# Shaping a minibinder against a VOC domain protein

The surface this binder covers belongs to a VOC domain-containing protein from Actinomycetes. It takes in the target's N-terminal stretch, several strands, a helical segment and neighbouring loops. The binder is an 89-residue miniprotein.

Target sequence: MSPNALWLPYQVSDVDSAVRYFTDHIGLSQVDEWRRDGEHGAVLRVADGAYLEFVSPQMGSQPETVVPLAFELSSVREVDELFIRWSPSDEDIVHRPHTYPRGHYGFELRGGPAGAHVMVWSES

Starting binder: GDDDDFFDDYYEQPVSFNVPYEGDDEDAALAKGRAAAERVRIVLRILYRMQIEARGRSDLVAEVEPSVRLNPEEKQVKKSFLIVIEPEN

Co-folded model of the target and the binder:
């Protein structure tokens, strides 16, 4: 598999502070920001194909793993096909393929190496 | 809940992804890929160190070893990272 992008989604209580840390000290550029339904989020480009995302904790369901890994695929079809080929056990499924409230289509599994959660998604 | 695996004395996580490149200058593509990989390495290291501190494991350190390779057949630059968490010396 050759993912189009690596996403590093991270839940933080103060999105503005997290963004400033990386823009001021590491020199990353913010490429997106949103505020809706009490959720605050931002996306920083780490490099071509690599993104760091901060989201406020009001959603409350971020897995307590070391660092969650999120992979963007090119299409809804590729997400569905990967889920079928992966054939995860029911106990490993956090979310089956579905449309997230932001309009992304994807799935999430638990039980990866060292307990990591893995997300796979696409624009829909 | 299921964060027990992070508390082991040693942890490795490989991560990789591909990005297309243009043109025939492989040295330039590698140089660009290495610069991008360094930025990703820094961010991964910061994130893993934050998780170590959040779990109270100041006895551990996180390092990230990057590797960059061209695939000319696919016109891709593969960026690979080995995240290693282990006890501090």
């Amino acid at each position: 598999m050759s993912p189009n992008a690596l996403w590093l989604p991270y839940q933080v209580s103060d999105v503005d502070s997290a963004v400033r840390y990386f823009t001021d000290h590491i020199g990353l550029s913010q490429v997106d920001e949103w505020r809706r339904d009490g959720e605050h989020g931002a996306v920083l480009r780490v490099a071509d194909g690599a993104y760091l995302e901060f989201v406020s904790p009001q959603m409350g369901s971020q897995p307590e793993t070391v660092v969650p890994l999120a992979f963007e695929l090119s299409s809804v079809r590729e997400v569905d096909e990967l889920f079928i080929r992966w054939s995860p056990s029911d106990e490993d499924i956090v979310h089956r393929p579905h449309t997230y409230p932001r309009g992304h289509y994807g799935f999430e599994l638990r039980g990866g190496p060292a307990g990591a959660h893995v997300m796979v998604w696409s624009e829909s | 809940g299921d964060d027990d695996d992070f508390f082991d004395d040693y942890y490795e996580q490989p991560v990789s992804f591909n990005v297309p490149y243009e043109g025939d200058d492989e040295d330039a593509a590698l140089a660009k890929g290495r610069a991008a990989a360094e930025r990703v390495r820094i961010v991964l290291r910061i994130l893993y160190r934050m998780q170590i501190e959040a779990r109270g494991r100041s006895d551990l350190v996180a390092e990230v070893e990057p590797s960059v390779r061209l695939n000319p057949e696919e016109k891709q630059v593969k960026k690979s990272f080995l995240i290693v968490i282990e006890p501090e010396n």

Every structure and outcome here is a computer prediction, and none has been measured. Each design is built on the best so far, the working design, and compared with it. Changes are always to the binder, and the target's residues are identified as such.

## Design 1: F17L

F17 lies in the binder's first strand. Its contacts are unknown, because the starting design has no reliable placement on the target. Should we prioritize F17L when choosing binders to make?

Result: No, predicted binding falls. The placement remains uncertain, so contacts cannot tell us why.

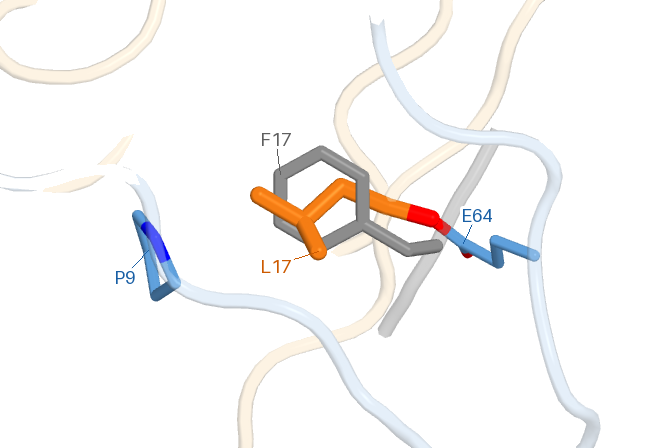
F17L near target P9 and E64, with the old binder overlaid on the new pose, the old side chain gray, the new one orange and target residues blue. In every panel, a dashed line is a polar contact in that particular model; some don't hold up in repeat predictions, and the text doesn't count them.

## Design 2: F6L, R39N, L47R

F6 sits in the opening loop, R39 and L47 in the first helix, all without known partners. Where does this design land relative to the working design?

Result: Below it in predicted binding. Again no trustworthy pose emerges, and no single change can be blamed.

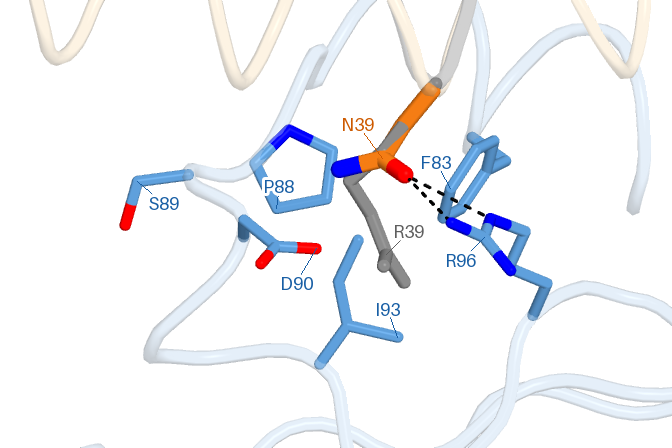
R39N near target F83, D90 and R96, with the old binder overlaid on the new pose.

## Design 3: D5E

This change lengthens an acidic side chain in the opening loop, whose contacts are also unknown. Is it an improvement?

Result: Yes, a predicted improvement, and it becomes the working design. The binder now has a credible pose, but E5 makes no consistent contact with the target, leaving the gain unexplained.

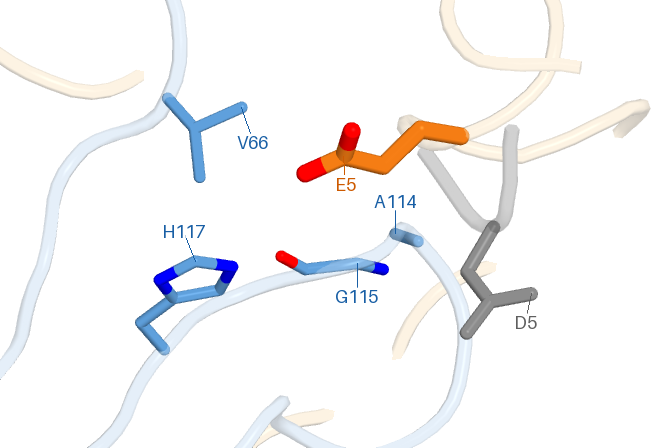
D5E near target V66, A114 and H117, with the old binder overlaid on the new pose.

## Design 4: F17P, Y48N

F17 now rests on target L6, G49 and A50, and helix residue Y48 on target V67. How does this pair of changes compare with the working design?

Result: It falls far short in predicted affinity, with no dependable pose. Both changes remove aromatic rings, and proline may also disturb the strand.

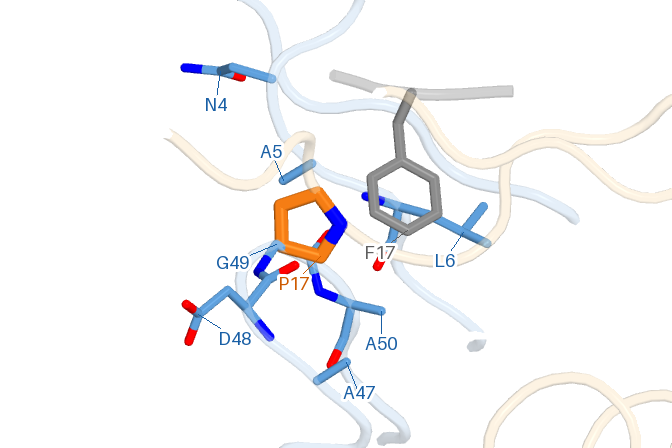
F17P overlaid on the earlier pose, beside target L6, G49 and A50.

## Design 5: Y48H, Q51N

Y48 touches target V67. One helical turn along, Q51 lies against target T65, V66 and V67 and hydrogen bonds to the V66 backbone. Do these changes reduce or raise affinity?

Result: They reduce predicted affinity sharply, and the placement becomes uncertain. Asparagine keeps the amide but may be too short to reach that backbone, though histidine could also be responsible.

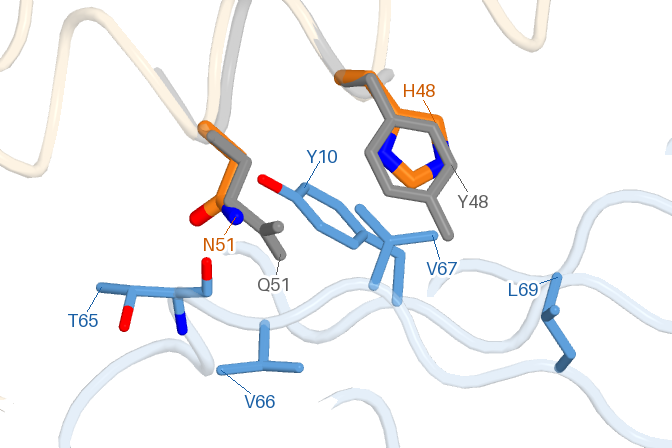
Q51N and Y48H overlaid on the earlier pose, beside target T65, V66 and V67.

## Design 6: F6N, Q13F, E26P

F6 touches target A114, strand residue Q13 touches target L69, and helix residue E26 has no regular partner. Should we prioritize this combination?

Result: Yes, predicted binding rises greatly, and all three changes carry forward. F13 settles against target P113 and A114, and binder A54 gains target T65, while N6 and P26 make no lasting contact. An aromatic ring plausibly suits that nonpolar proline and alanine patch, but its contribution is not isolated.

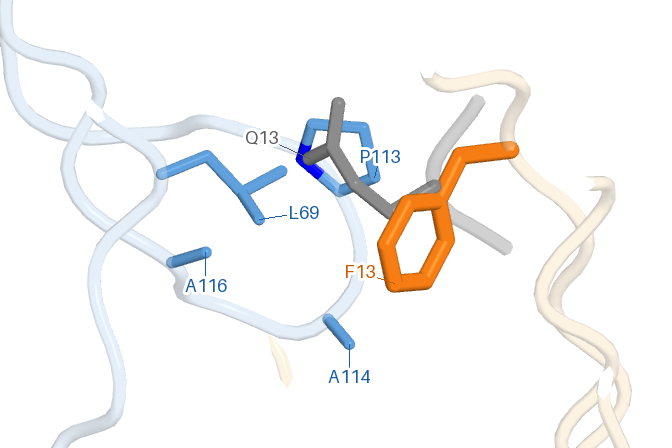
Q13F beside target L69, P113 and A114.

## Design 7: I46L, R55M

In the first helix, I46 meets target Y21, F22 and I26, while R55 grazes target V66, A114 and G115. Where does this design land?

Result: Far above the working design in predicted binding, so both changes stay. L46 keeps target F22 and I26, and M55 has no steady partner. Binder I42, V43 and L47 lose target I26, F22 and L8, respectively. These thinner contacts do not explain the gain.

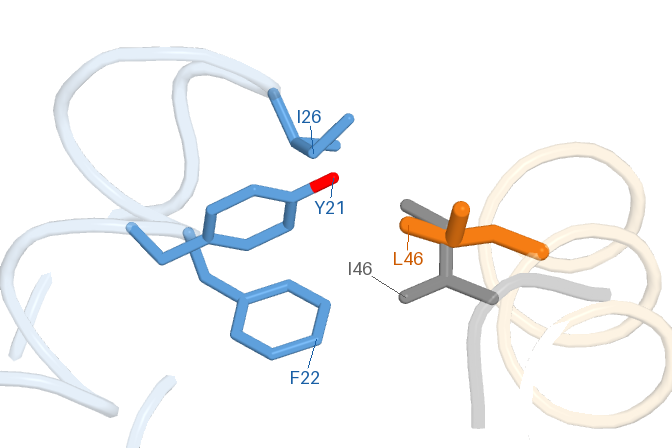
I46L beside target Y21, F22 and I26.

## Design 8: Y11W, L47H, Q51L

Strand residue Y11 touches target P113 and A114 and hydrogen bonds to the A114 backbone. L47 meets target Y10, F22 and V67. Q51 touches target V66 and hydrogen bonds to the backbones of target V67 and A114. Is this design an improvement?

Result: No, it is a large predicted step backward, without a reliable pose. Likely costs include polar histidine in a greasy site and the hydrogen bonds that leucine's side chain cannot make.

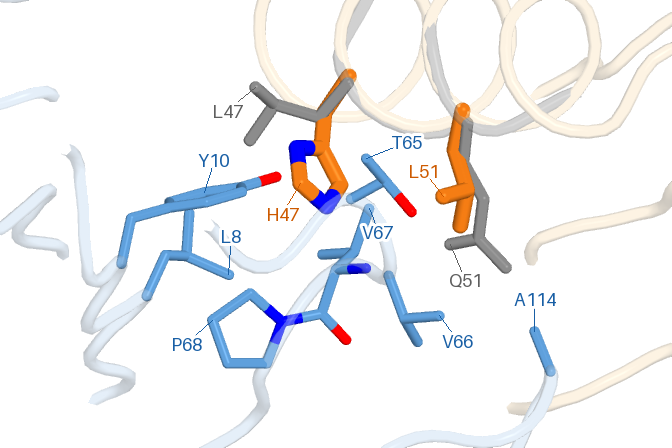
Q51L and L47H overlaid on the earlier pose, beside target Y10, V66, V67 and A114.

## Design 9: E5D, P14A, N18F, R45E

E5 in the loop, P14 in the strand and R45 in the helix have no regular target partners. Strand residue N18 hydrogen bonds to target S2 and, backbone to backbone, to target P3. How does this design compare?

Result: It outperforms the working design in predicted affinity and replaces it, restoring the original D5. F18 keeps the backbone bond and lies against target S2 and P3, while the other three still make no consistent contact. Covering the proline with a ring may help, although the four changes share the credit.

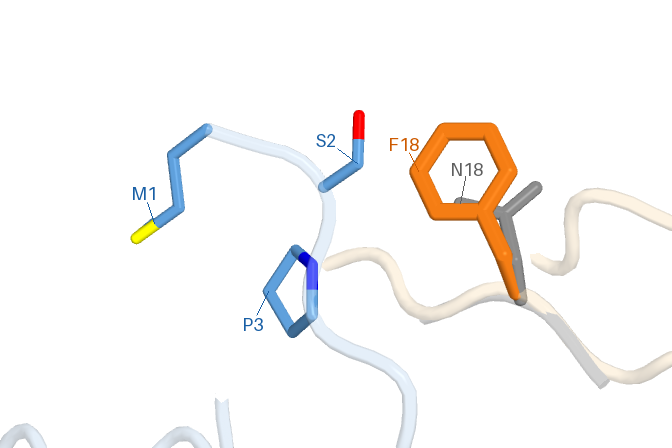
N18F beside target M1, S2 and P3.

## Design 10: V40Y, I85D

Helix residue V40 rests on target V46, and I85, in the third strand, brushes target A114. Do these changes reduce or raise affinity?

Result: They greatly reduce predicted affinity, leaving no credible pose. Tyrosine may crowd a site sized for valine, or aspartate may destabilize the binder's strand.

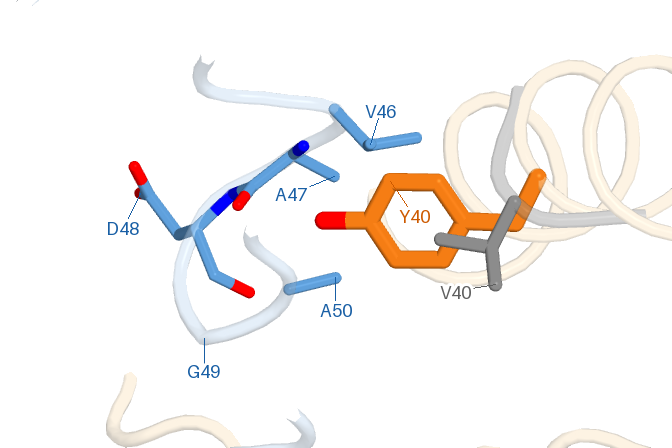
V40Y overlaid on the earlier pose, beside target V46, A47 and D48.

## Design 11: Y11W, V19F, Y48F, E88S

Y11 touches target A114, strand residue V19 target D48, and Y48 target V67. Loop residue E88 has no steady partner. Should we prioritize this design?

Result: No, predicted binding falls steeply and the pose becomes unreliable. Larger rings at 11 and 19 may not fit, and we cannot separate their effect from losing the Y48 hydroxyl.

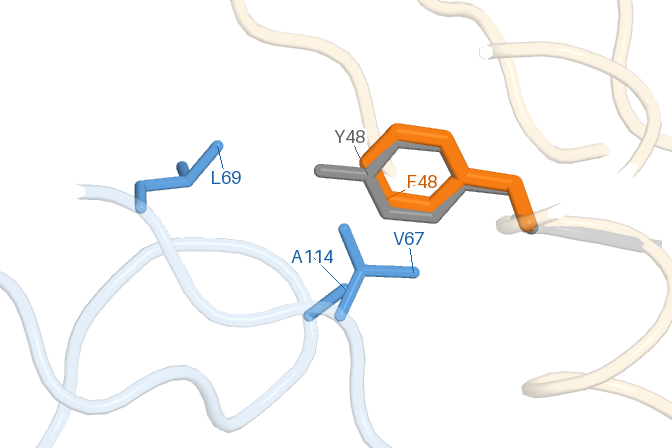
Y48F overlaid on the earlier pose, beside target V67, L69 and A114.

## Design 12: Y48E, Q51W

Y48 leans on target V67. Q51 touches target T65 and V66 and hydrogen bonds to the backbones of target V67 and A114. Where does this design land?

Result: Far below the working design in predicted binding, with no dependable placement. Glutamate probably suits a valine neighbour poorly, and bulky tryptophan is unlikely to reproduce glutamine's bonds.

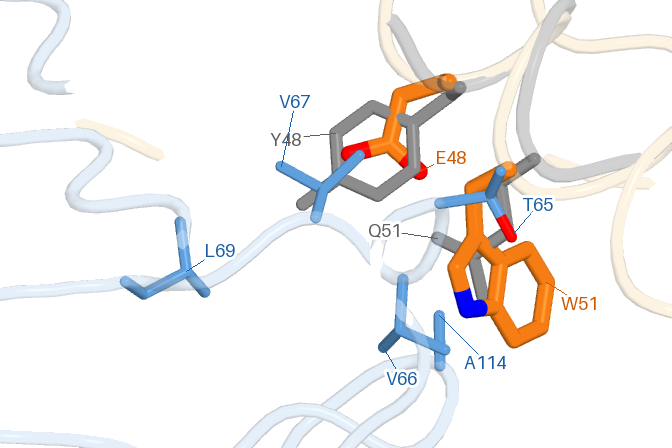
Q51W and Y48E overlaid on the earlier pose, beside target V66, V67 and A114.

## Design 13: K79L

K79, in the third strand, only skims target D48. Is leucine an improvement here?

Result: No, it is a major predicted step backward. L79 has no steady contact and the binder shifts: V43 loses target L28, L47 loses target F22, and Q51 loses its bond to target A114. Perhaps lysine's attraction to the acidic D48 helps orient the binder despite their slight contact.

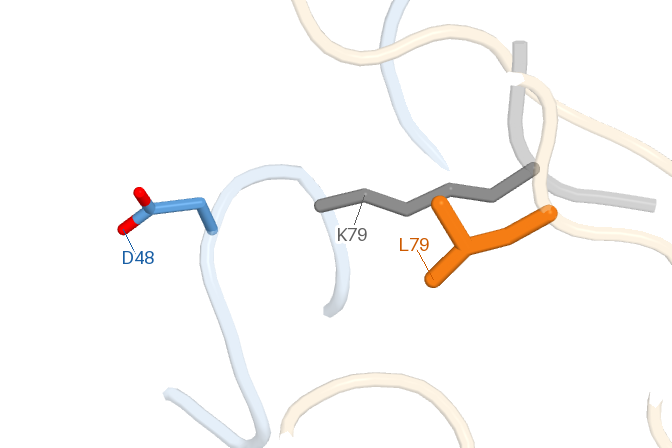
K79L beside target D48.

## Design 14: Q51K

Only Q51 changes here, the residue that touches target T65 and V66 and bonds to the target backbone at V67 and A114. How does lysine compare?

Result: It falls far short in predicted affinity. K51 retains only target V66 and makes neither hydrogen bond. Binder L47 exchanges target F22 for L8, while V43 and L46 lose target L28 and I26. Glutamine's amide both donates and accepts hydrogen bonds at a particular reach, which may be why none of the replacements tried serves as well.

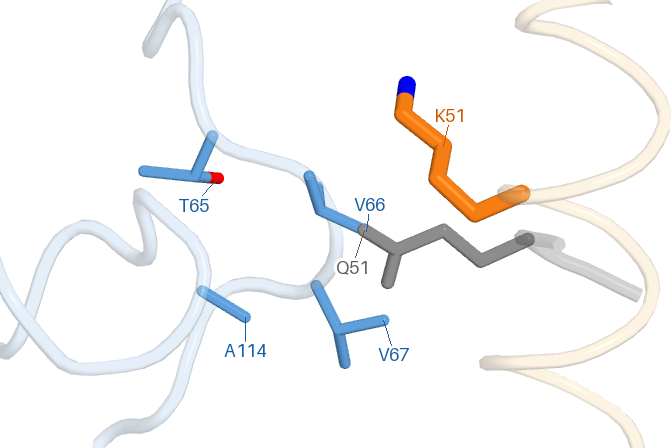
Q51K beside target T65, V66, V67 and A114.

## Design 15: V15M, F17M

Along the first strand, V15 meets target L69 and F71, and F17 covers target P3, A5, L6, G49 and A50. Do two methionines reduce or raise affinity?

Result: They reduce predicted affinity heavily, and no reliable pose remains. Methionine is still nonpolar, so shape probably matters: it lacks both valine's strand-favoring branch and phenylalanine's flat face.

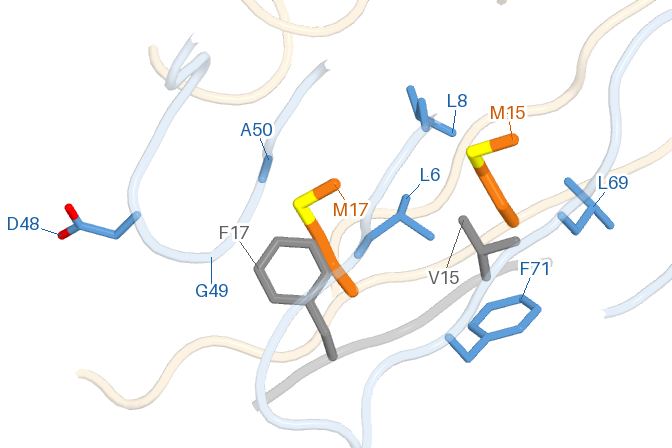
F17M and V15M beside target L6, G49, A50, L69 and F71.

## Design 16: F17A, A36R, Y48R

F17 covers that same target patch, helix residue A36 grazes target A47, and Y48 touches target V67. Should we prioritize these changes?

Result: No, predicted binding drops a long way and the placement is uncertain. Alanine probably leaves the patch uncovered, and either arginine may add a poorly accommodated charge.

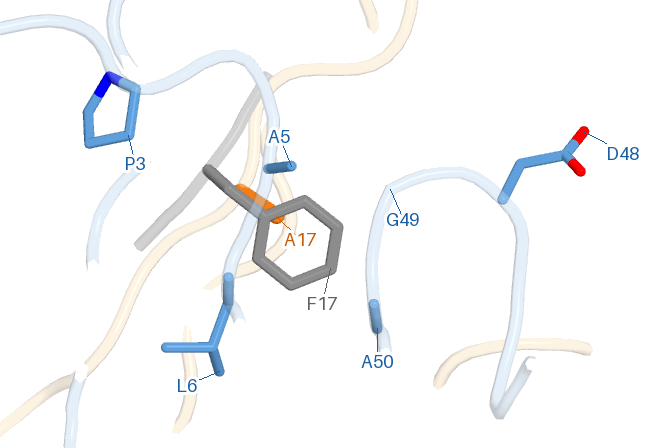
F17A overlaid on the earlier pose, beside target P3, L6, G49 and A50.

## Design 17: F18I, V40L, L44A

F18 lies against target S2 and P3, with a backbone bond to P3. In the helix, V40 touches target V46 and L44 touches target L8. Where does this design land?

Result: Far below the working design in predicted binding, without a trustworthy pose. All three stay nonpolar, which again suggests that size and shape matter.

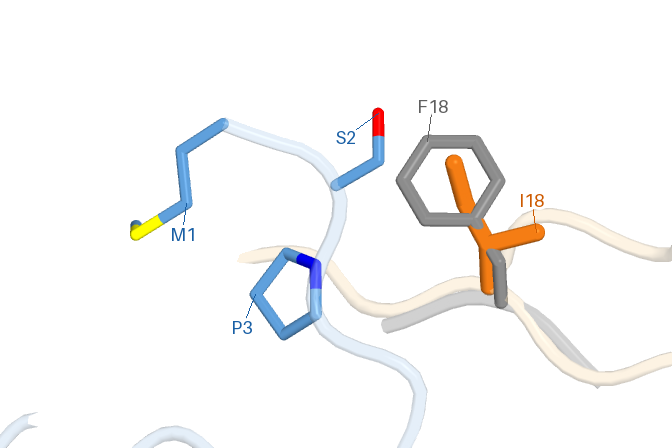
F18I overlaid on the earlier pose, beside target M1, S2 and P3.

## Design 18: E12D, F13Y, E65T

F13 rests on target P113, while E12 and E65, in the first and second strands, lack regular partners. Is this design an improvement?

Result: No, it is a large predicted step backward, and the pose is unreliable. The added hydroxyl may be unwelcome near the proline, or aspartate may weaken the strand, but the contacts cannot decide.

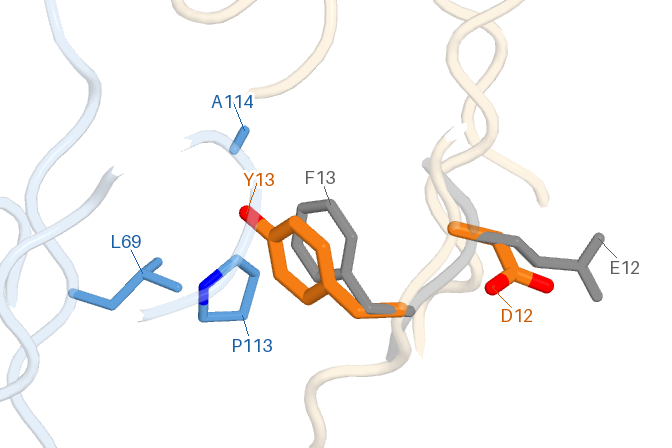
F13Y and E12D overlaid on the earlier pose, beside target L69, P113 and A114.

## Design 19: F7Y, F18Y, V19T, L47F

Loop residue F7 touches target A114, F18 target S2 and P3, V19 target D48, and L47 target Y10 and F22. How does this design compare?

Result: It falls far short in predicted affinity, with no credible placement. Three changes add hydroxyls at contact sites and the fourth adds bulk, and any of them could spoil the fit.

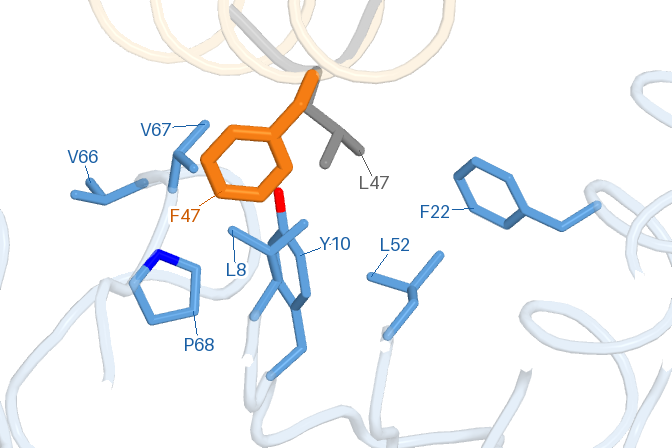
L47F overlaid on the earlier pose, beside target L8, Y10 and F22.

## The best design

Design 9 is the best overall, with a confidently modelled interface and far better predicted binding than the start. It carries F6N, Q13F, P14A, N18F, E26P, R45E, I46L and R55M.

Final sequence: GDDDDNFDDYYEFAVSFFVPYEGDDPDAALAKGRAAAERVRIVLELLYRMQIEAMGRSDLVAEVEPSVRLNPEEKQVKKSFLIVIEPEN

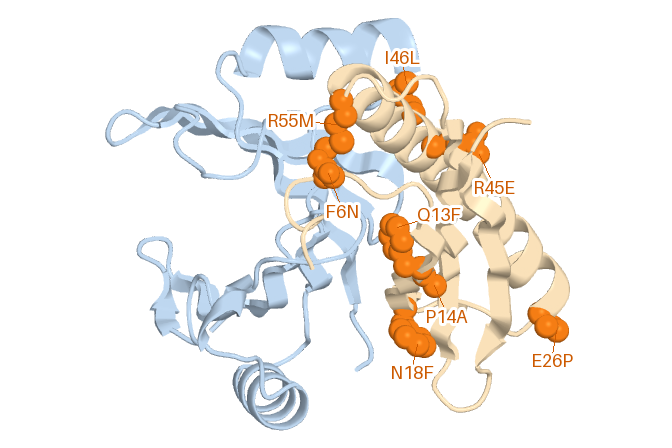
The final complex, with the target pale blue, the binder pale orange and side chains that differ from the start as orange spheres.

## What this target wants

The predictions favor a mostly nonpolar face built from a strand and a helix. On the strand, they favor aromatic F13 on target P113, compact V15 on target L69 and F71, broad F17 across the patch around target L6 and G49, and F18 on target S2 and P3. Binder F7 and Y11 cover target A114, and V19 meets target D48.

On the helix, they favor valines at 40 and 43 against target V46, leucines at 44, 46 and 47 against target L8, I26 and the Y10 and F22 pair, and tyrosine at 48 against target V67. Binder R39 hydrogen bonds to the target V46 backbone.

Single changes give the clearest guidance: keep glutamine at 51 for its bonds to the target backbone, and lysine at 79 near target D48. Evidence elsewhere comes mostly from combined changes, but the predictions favor keeping the ring at 17 and avoiding added charge, hydroxyls or bulk at the fitted nonpolar sites.